An exposed aromatic side chain offers a binder a broad face to cover, but its polar atoms, and the backbone around it, still need partners or access to water. This was the problem posed by a site on the glycogen branching enzyme of Syntrophaceae bacterium PtaU1.Bin231, where tryptophans and a tyrosine lay among short strands and glycine-containing loops. Every structure and binding outcome described here came from computation rather than experiment.

The target sequence was: MKRIEEKSRRRVTFSCPAPVAKEVFVAGTFNGWDPRKDPMKKQPSGWKAVKYLPPGVHEYRFVVDGIWVDDPACRIRRPNPYGGENCVLQL

The starting design, an 89-residue minibinder, was: NKTKAEKAVETAEEFLDKAEKLAKGISKRHQEKIERRIEHAKEDKEHPLIAASMLVSRLIKLAEKEGNEELKKAFEELLDEILEVMKSQ

Predicted starting complex, target first:
Amino acid sequence: MKRIEEKSRRRVTFSCPAPVAKEVFVAGTFNGWDPRKDPMKKQPSGWKAVKYLPPGVHEYRFVVDGIWVDDPACRIRRPNPYGGENCVLQL
Amino acid sequence: NKTKAEKAVETAEEFLDKAEKLAKGISKRHQEKIERRIEHAKEDKEHPLIAASMLVSRLIKLAEKEGNEELKKAFEELLDEILEVMKSQ
Repeated sequence: MKRIEEKSRRRVTFSCPAPVAKEVFVAGTFNGWDPRKDPMKKQPSGWKAVKYLPPGVHEYRFVVDGIWVDDPACRIRRPNPYGGENCVLQL
Repeated sequence: NKTKAEKAVETAEEFLDKAEKLAKGISKRHQEKIERRIEHAKEDKEHPLIAASMLVSRLIKLAEKEGNEELKKAFEELLDEILEVMKSQ
């Protein structure tokens, strides 16, 4: 039985420091792993994106100039069957 | 007539076949792992082109770690092809 408060969206800020990248995207369970749906915005401190996500477990990676990479700052990770790891975000 | 999903699977398999041939240039110690990962990517019917792009991204990293710049560039070109196909779908 789902509680309604568990579906309230939370504001999540993604940060990717890729200072020499030309474009960066965030992709994960929340956008169907689409590597071009959610562009990040270049900031002086790196790349950032804000998304509003429902409670629960989400997985994500960054796409840096087309190359899939994990978030170096994430602490919870799950192995990716194609190599590397997915970053886990619990909300 | 093939569906859009069936075309994506076939296209991803073509990319993965190219990746497999190129991957023979990676050190022998990685070959069993690479073969398993390619097999997993070929079996992904839900997101076949995404799976291929993730696999090739990993192969780029392996070629980089081995200092094989020619192979790294070949994988980067292959990844660019995958991403271009994804943009048209």

The binder's second helix and the adjoining loop met target Y82 through R37, H40, A41 and D44. Its third helix lay across target W33, W68 and Y82, and its fourth reached target P35, R36, G66 and I67. All replacements were made in the binder, and each mutant was compared with the current lead, initially this design.

Mutant A51V was predicted to lower affinity. Valine rested on target Y82 as alanine had, and binder I50 gained a contact with target P35. The contacts did not explain the loss, although a β-branched residue may have fitted poorly so near the ring.

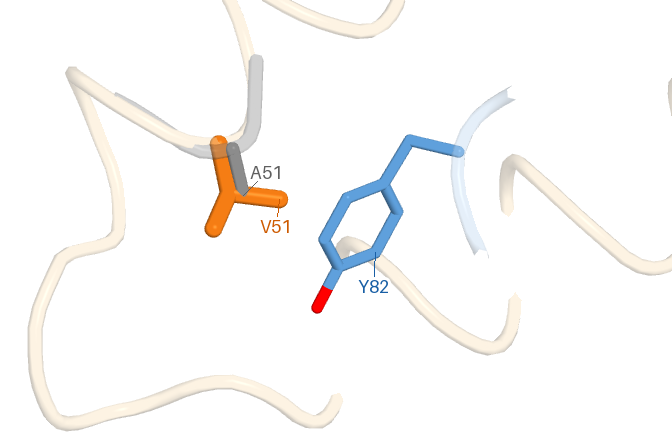
A51V beside target Y82, with the old side chain in gray, the new one in orange and target residues in blue. Throughout, dashed lines are the polar contacts of just the one model drawn; the text follows the consensus of the predictions, so the two can differ.

When I50W was introduced, predicted binding was greatly weakened. Isoleucine had lain against target W33 and W68, whereas the mutant could not be placed reliably. An indole was probably too large for that space.

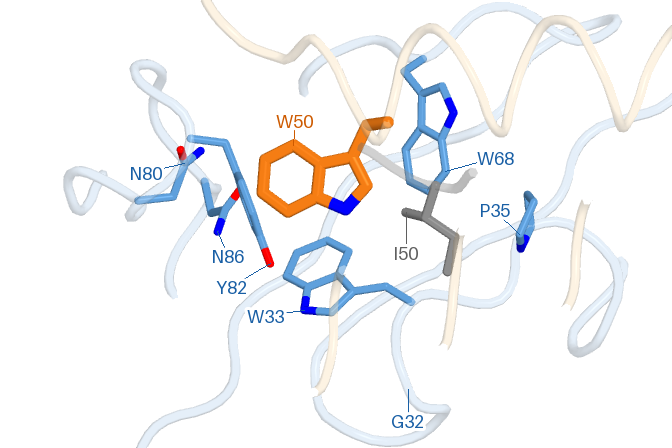
I50W with target W33, W68 and neighboring residues.

For I50L, the computed strength of binding shrank sharply. No convincing complex replaced the packing on target W33 and W68. Leucine matches isoleucine in size, which suggested that the position of the branch mattered too.

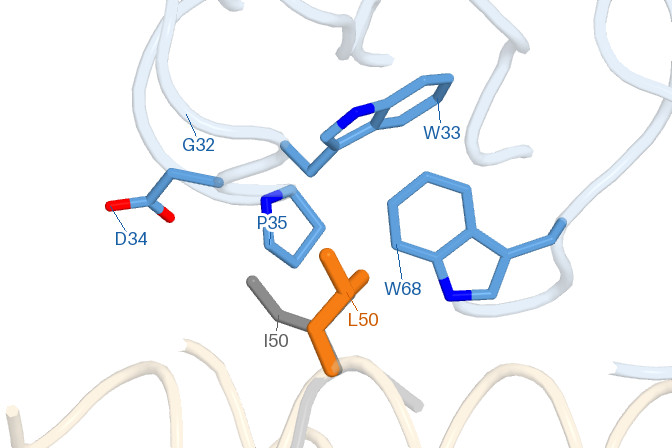
I50L among target W33, P35 and W68.

S53N was expected to be a far poorer binder than the current lead. Asparagine kept serine's hydrogen bond to target W68 and also packed against it, but binder I50 lost touch with that ring. The larger side chain may have disturbed the fit of its neighbor.

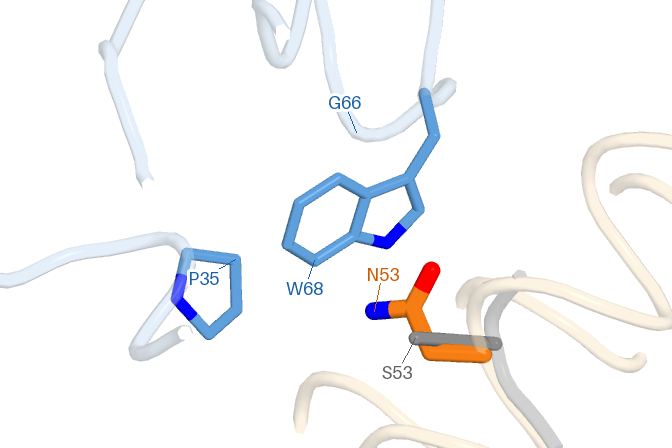
S53N with target P35, G66 and W68.

The modelled verdict on M54I was much worse binding. Methionine had spanned target W33, W68 and Y82, and with isoleucine the binding mode became uncertain. A shorter, branched chain presumably could not follow the same path between the rings.

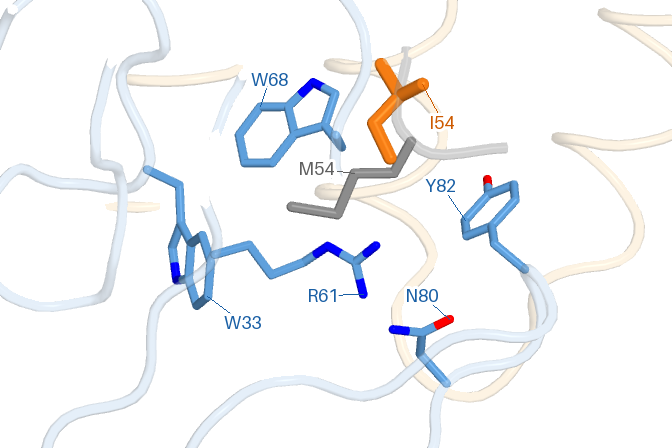
M54I among target W33, W68 and Y82.

A51S/M54V/L55Q/L83K was a large predicted loss for binding. It altered the binder's contacts with all three target rings and with target G66, and gave no dependable pose. Valine at 54 repeated the branching of isoleucine, but no single replacement could be blamed.

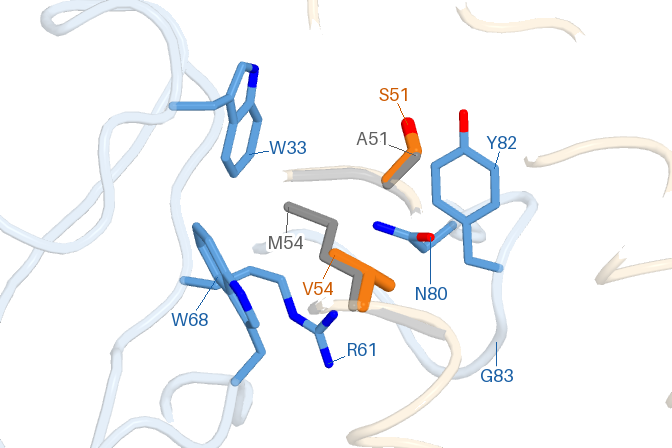
M54V and A51S from the mutant, laid onto the earlier pose near target W33, W68 and Y82.

Mutant A41V/L55F/L79I/K87Y was predicted to preserve affinity. Binder Y87 removed a like-charge pairing with target R36, hydrogen-bonded to target D34 and the R36 backbone, and packed on P35 and R36. Binder I79 added target G66 to its contact with I67, while V41 still met target Y82 and F55 only grazed it. However, binder R37 and H40 lost their packing on Y82, so gains and losses may have cancelled. The starting design remained the lead.

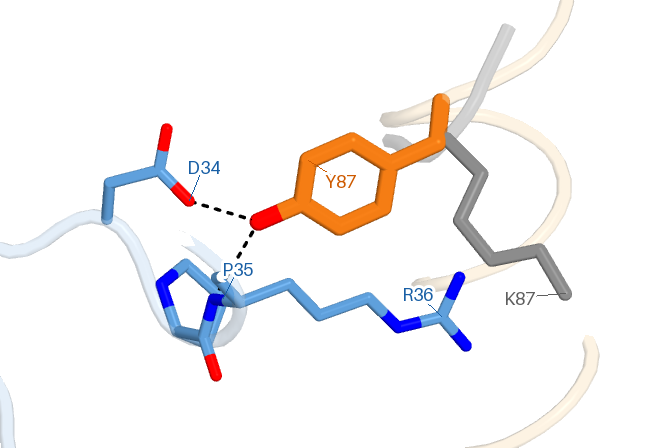
K87Y beside target D34, P35 and R36.

When R58Y was introduced, predicted binding improved. Both side chains packed on target G83, so the contacts alone gave no reason. Glycine leaves its backbone exposed, and a flat, rigid ring plausibly covered it better than a flexible, charged chain. This mutant became the current lead.

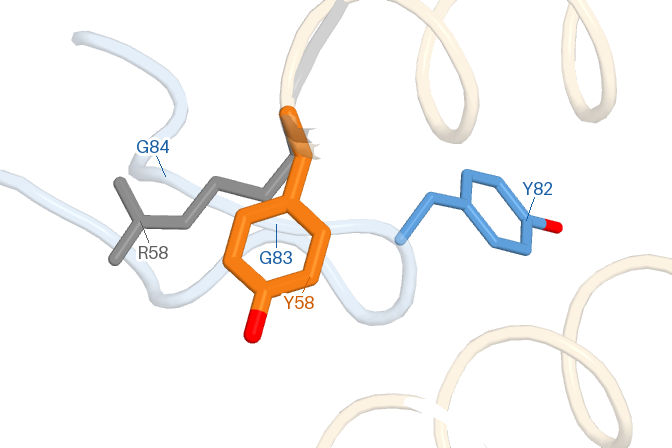
R58Y beside target Y82, G83 and G84.

For I50L, now made alongside Y58, the computed strength of binding again fell steeply. In this lead isoleucine packed on target W33 alone, whereas leucine reached both W33 and W68. The added contact left the loss unexplained, but the repeated result supported a preference for isoleucine's shape.

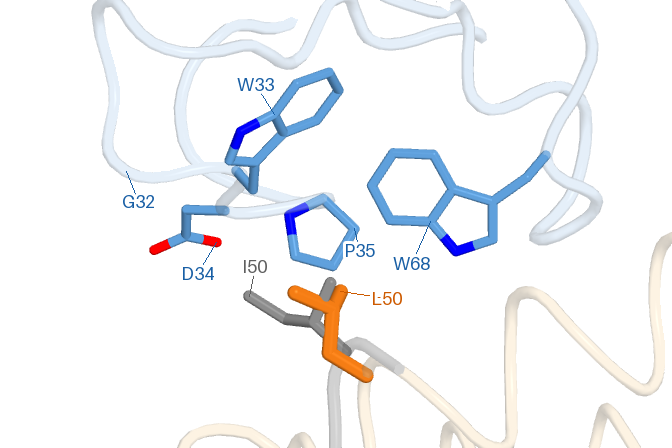
I50L in the Y58 background, with target W33, P35 and W68.

I60A was expected to bind far more weakly than the current lead. Isoleucine had packed on target I67, and alanine made no lasting contact. The truncation probably uncovered a hydrophobic patch and may also have loosened the binder's own helical packing.

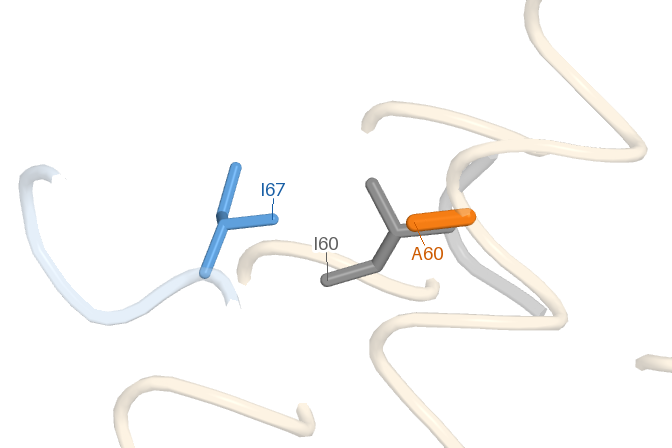
I60A opposite target I67.

The modelled verdict on A41R was much worse binding. Alanine had sat against target Y82, and the arginine mutant found no reliable placement. A long, charged side chain probably lacked room where a methyl group had fitted.

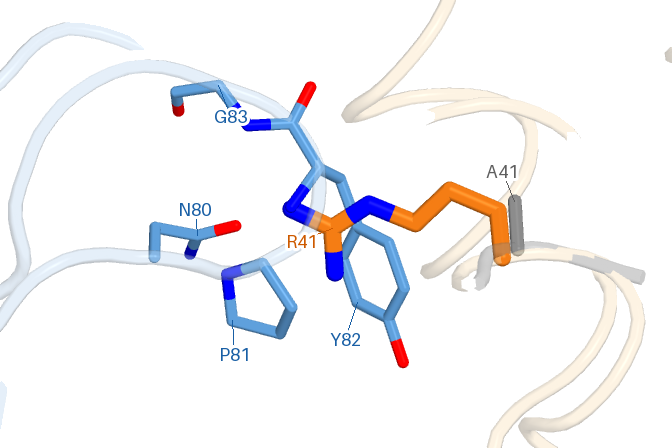
A41R laid onto the earlier pose near target N80, P81, Y82 and G83.

H40N was a predicted gain for binding. Asparagine kept histidine's packing on target P81 and Y82 and added a hydrogen bond to the P81 backbone, suggesting that the compact amide suited this loop's exposed carbonyl. Elsewhere, the backbone of binder M86 bonded to target R36, whose like-charge pairing with binder K87 disappeared. The current lead now carried H40N/R58Y.

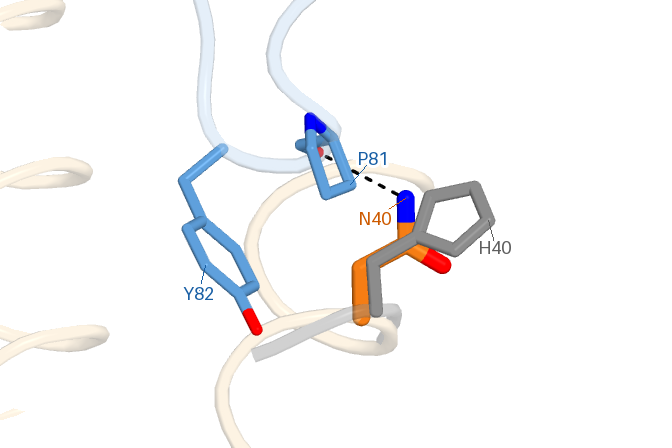
H40N beside target P81 and Y82.

Mutant M54Q was predicted to leave affinity about the same. Glutamine gave up target W33, kept W68 and Y82, and hydrogen-bonded to target R61, while binder N40 and D44 lost packing on Y82. Unlike isoleucine, it shares methionine's unbranched stem, which may explain why it was tolerated. The lead was unchanged.

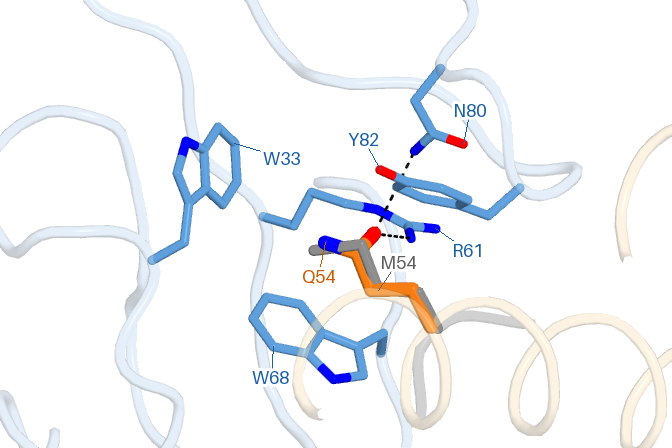
M54Q with target W33, R61, W68 and Y82.

When A51S/L55Y/S57G/L79Y was introduced, predicted binding was severely weakened, and no trustworthy complex emerged. Glycine removed the binder hydroxyl that had bonded to the target W68 backbone, and it also tends to destabilize helices. The other replacements altered residues facing target Y82 and I67, so the cause could not be isolated.

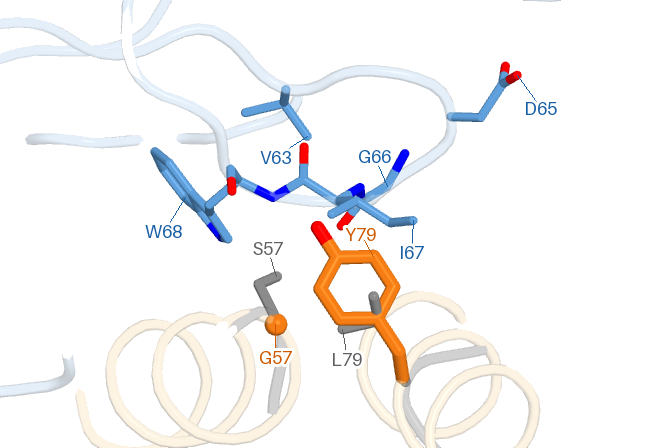
S57G and L79Y from the mutant, laid onto the earlier pose near target G66, I67 and W68.

For R37K/A51L/M54L/K61P, the computed strength of binding dropped heavily, and the pose was unresolved. Three replacements changed contacts with target Y82. The fourth removed binder K61 from the vicinity of the like-charged target R61, but put proline in a helix. Helix distortion and crowding at the rings were both plausible causes.

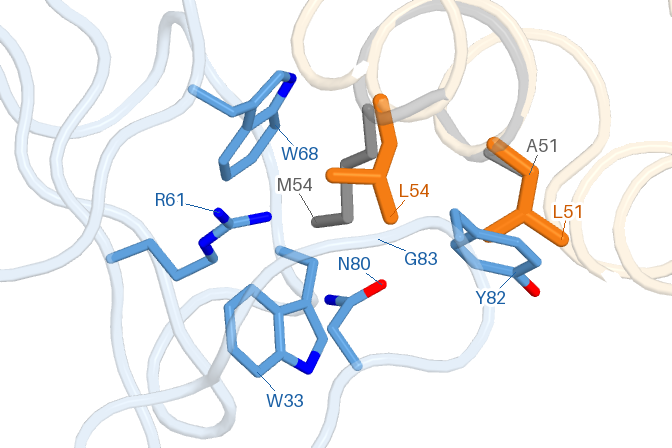
M54L and A51L from the mutant, laid onto the earlier pose near target W33, W68 and Y82.

R37N was expected to be on par with the current lead. Asparagine kept target Y82 but lost G83, and binder L55 gained packing on Y82. At target R36, the bond from binder M86 vanished and the like-charge pairing with binder K87 returned. Arginine's length and charge thus seemed dispensable, though the lead stayed as it was.

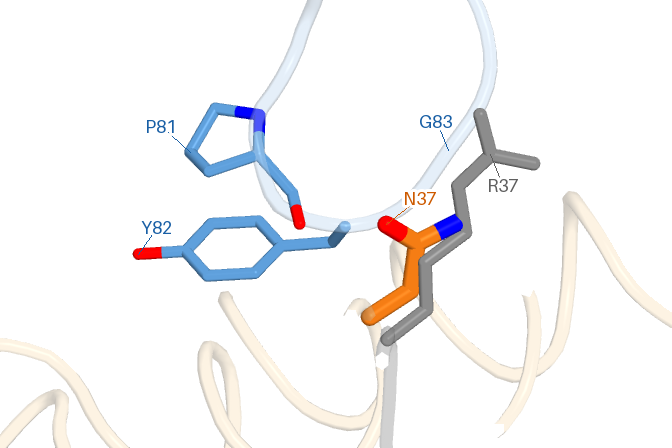
R37N beside target P81, Y82 and G83.

The modelled verdict on K33R was steady binding. Neither residue made a persistent contact with the target, and the charge was conserved. The replacement was not carried forward.

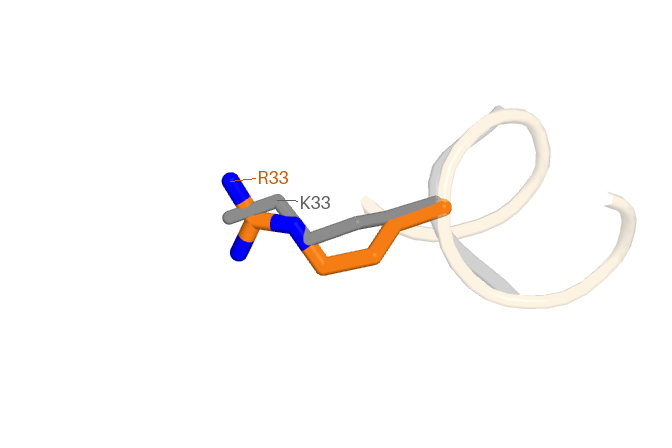
K33R, with no target residue near enough to be drawn.

R37N/M54Q/E76L/L83N was a predicted gain for binding. Binder N37 still met target Y82, Q54 again bonded to target R61, and L76 brushed target I67. At binder position 83, packing on target G66 became a hydrogen bond to its backbone. Binder L55 and Y58 gained packing on target Y82 as N40 and D44 lost it, and the M86 bond to target R36 disappeared. R37N and M54Q had each been neutral alone, so the benefit may have come from the other two replacements or from the combination. All four were kept.

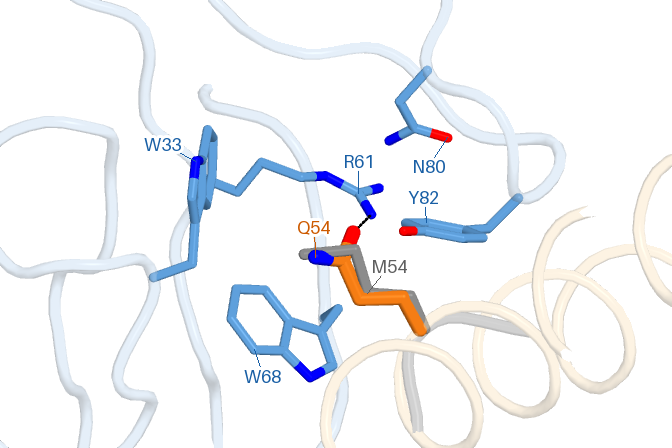
M54Q within the combined mutant, with target R61, W68 and Y82.

This last mutant, carrying R37N/H40N/M54Q/R58Y/E76L/L83N relative to the start, was the best overall. It was predicted to bind far better than the starting design, through a confidently modelled interface.

Its sequence was: NKTKAEKAVETAEEFLDKAEKLAKGISKRHQEKIERNIENAKEDKEHPLIAASQLVSYLIKLAEKEGNEELKKAFLELLDEINEVMKSQ

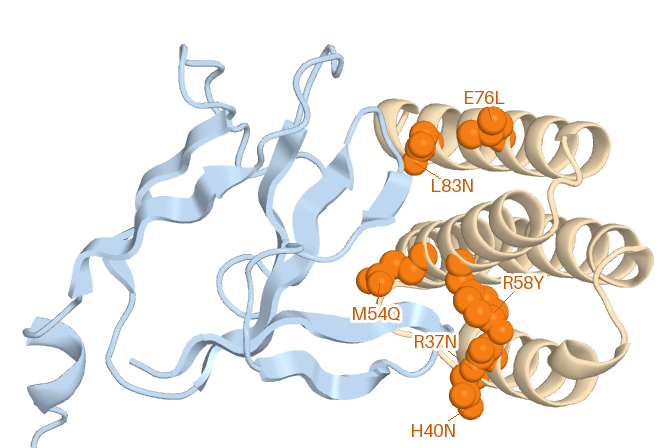
The final complex, with the target in pale blue, the binder in pale orange and the changed side chains as orange spheres.

The predictions favored a close fit around target W68 and Y82, edged with hydrogen bonds to exposed backbone. On the W68 side, the binder did best with isoleucine at 50, small serines at 53 and 57, and a long, unbranched methionine or glutamine at 54, the latter reaching target R61. Isoleucine at 60 was also worth keeping, although its contact with target I67 was absent from the final model, where binder L79 still covered that residue. On the Y82 side, the favored binder residues were small ones at 41 and 51, a hydrogen-bonding aspartate at 44, asparagine at 40 for the target P81 backbone, and tyrosine at 58 over target G83. Asparagine at 83, bonded to target G66, belonged to the best design but was never tested alone.

The replacements to avoid, by these predictions, were tryptophan or even leucine at 50, isoleucine at 54, alanine at 60, and added bulk such as arginine at 41, valine at 51 or asparagine at 53. Around these rings, an extra contact was no assurance of better predicted binding, and side-chain shape appeared to matter more.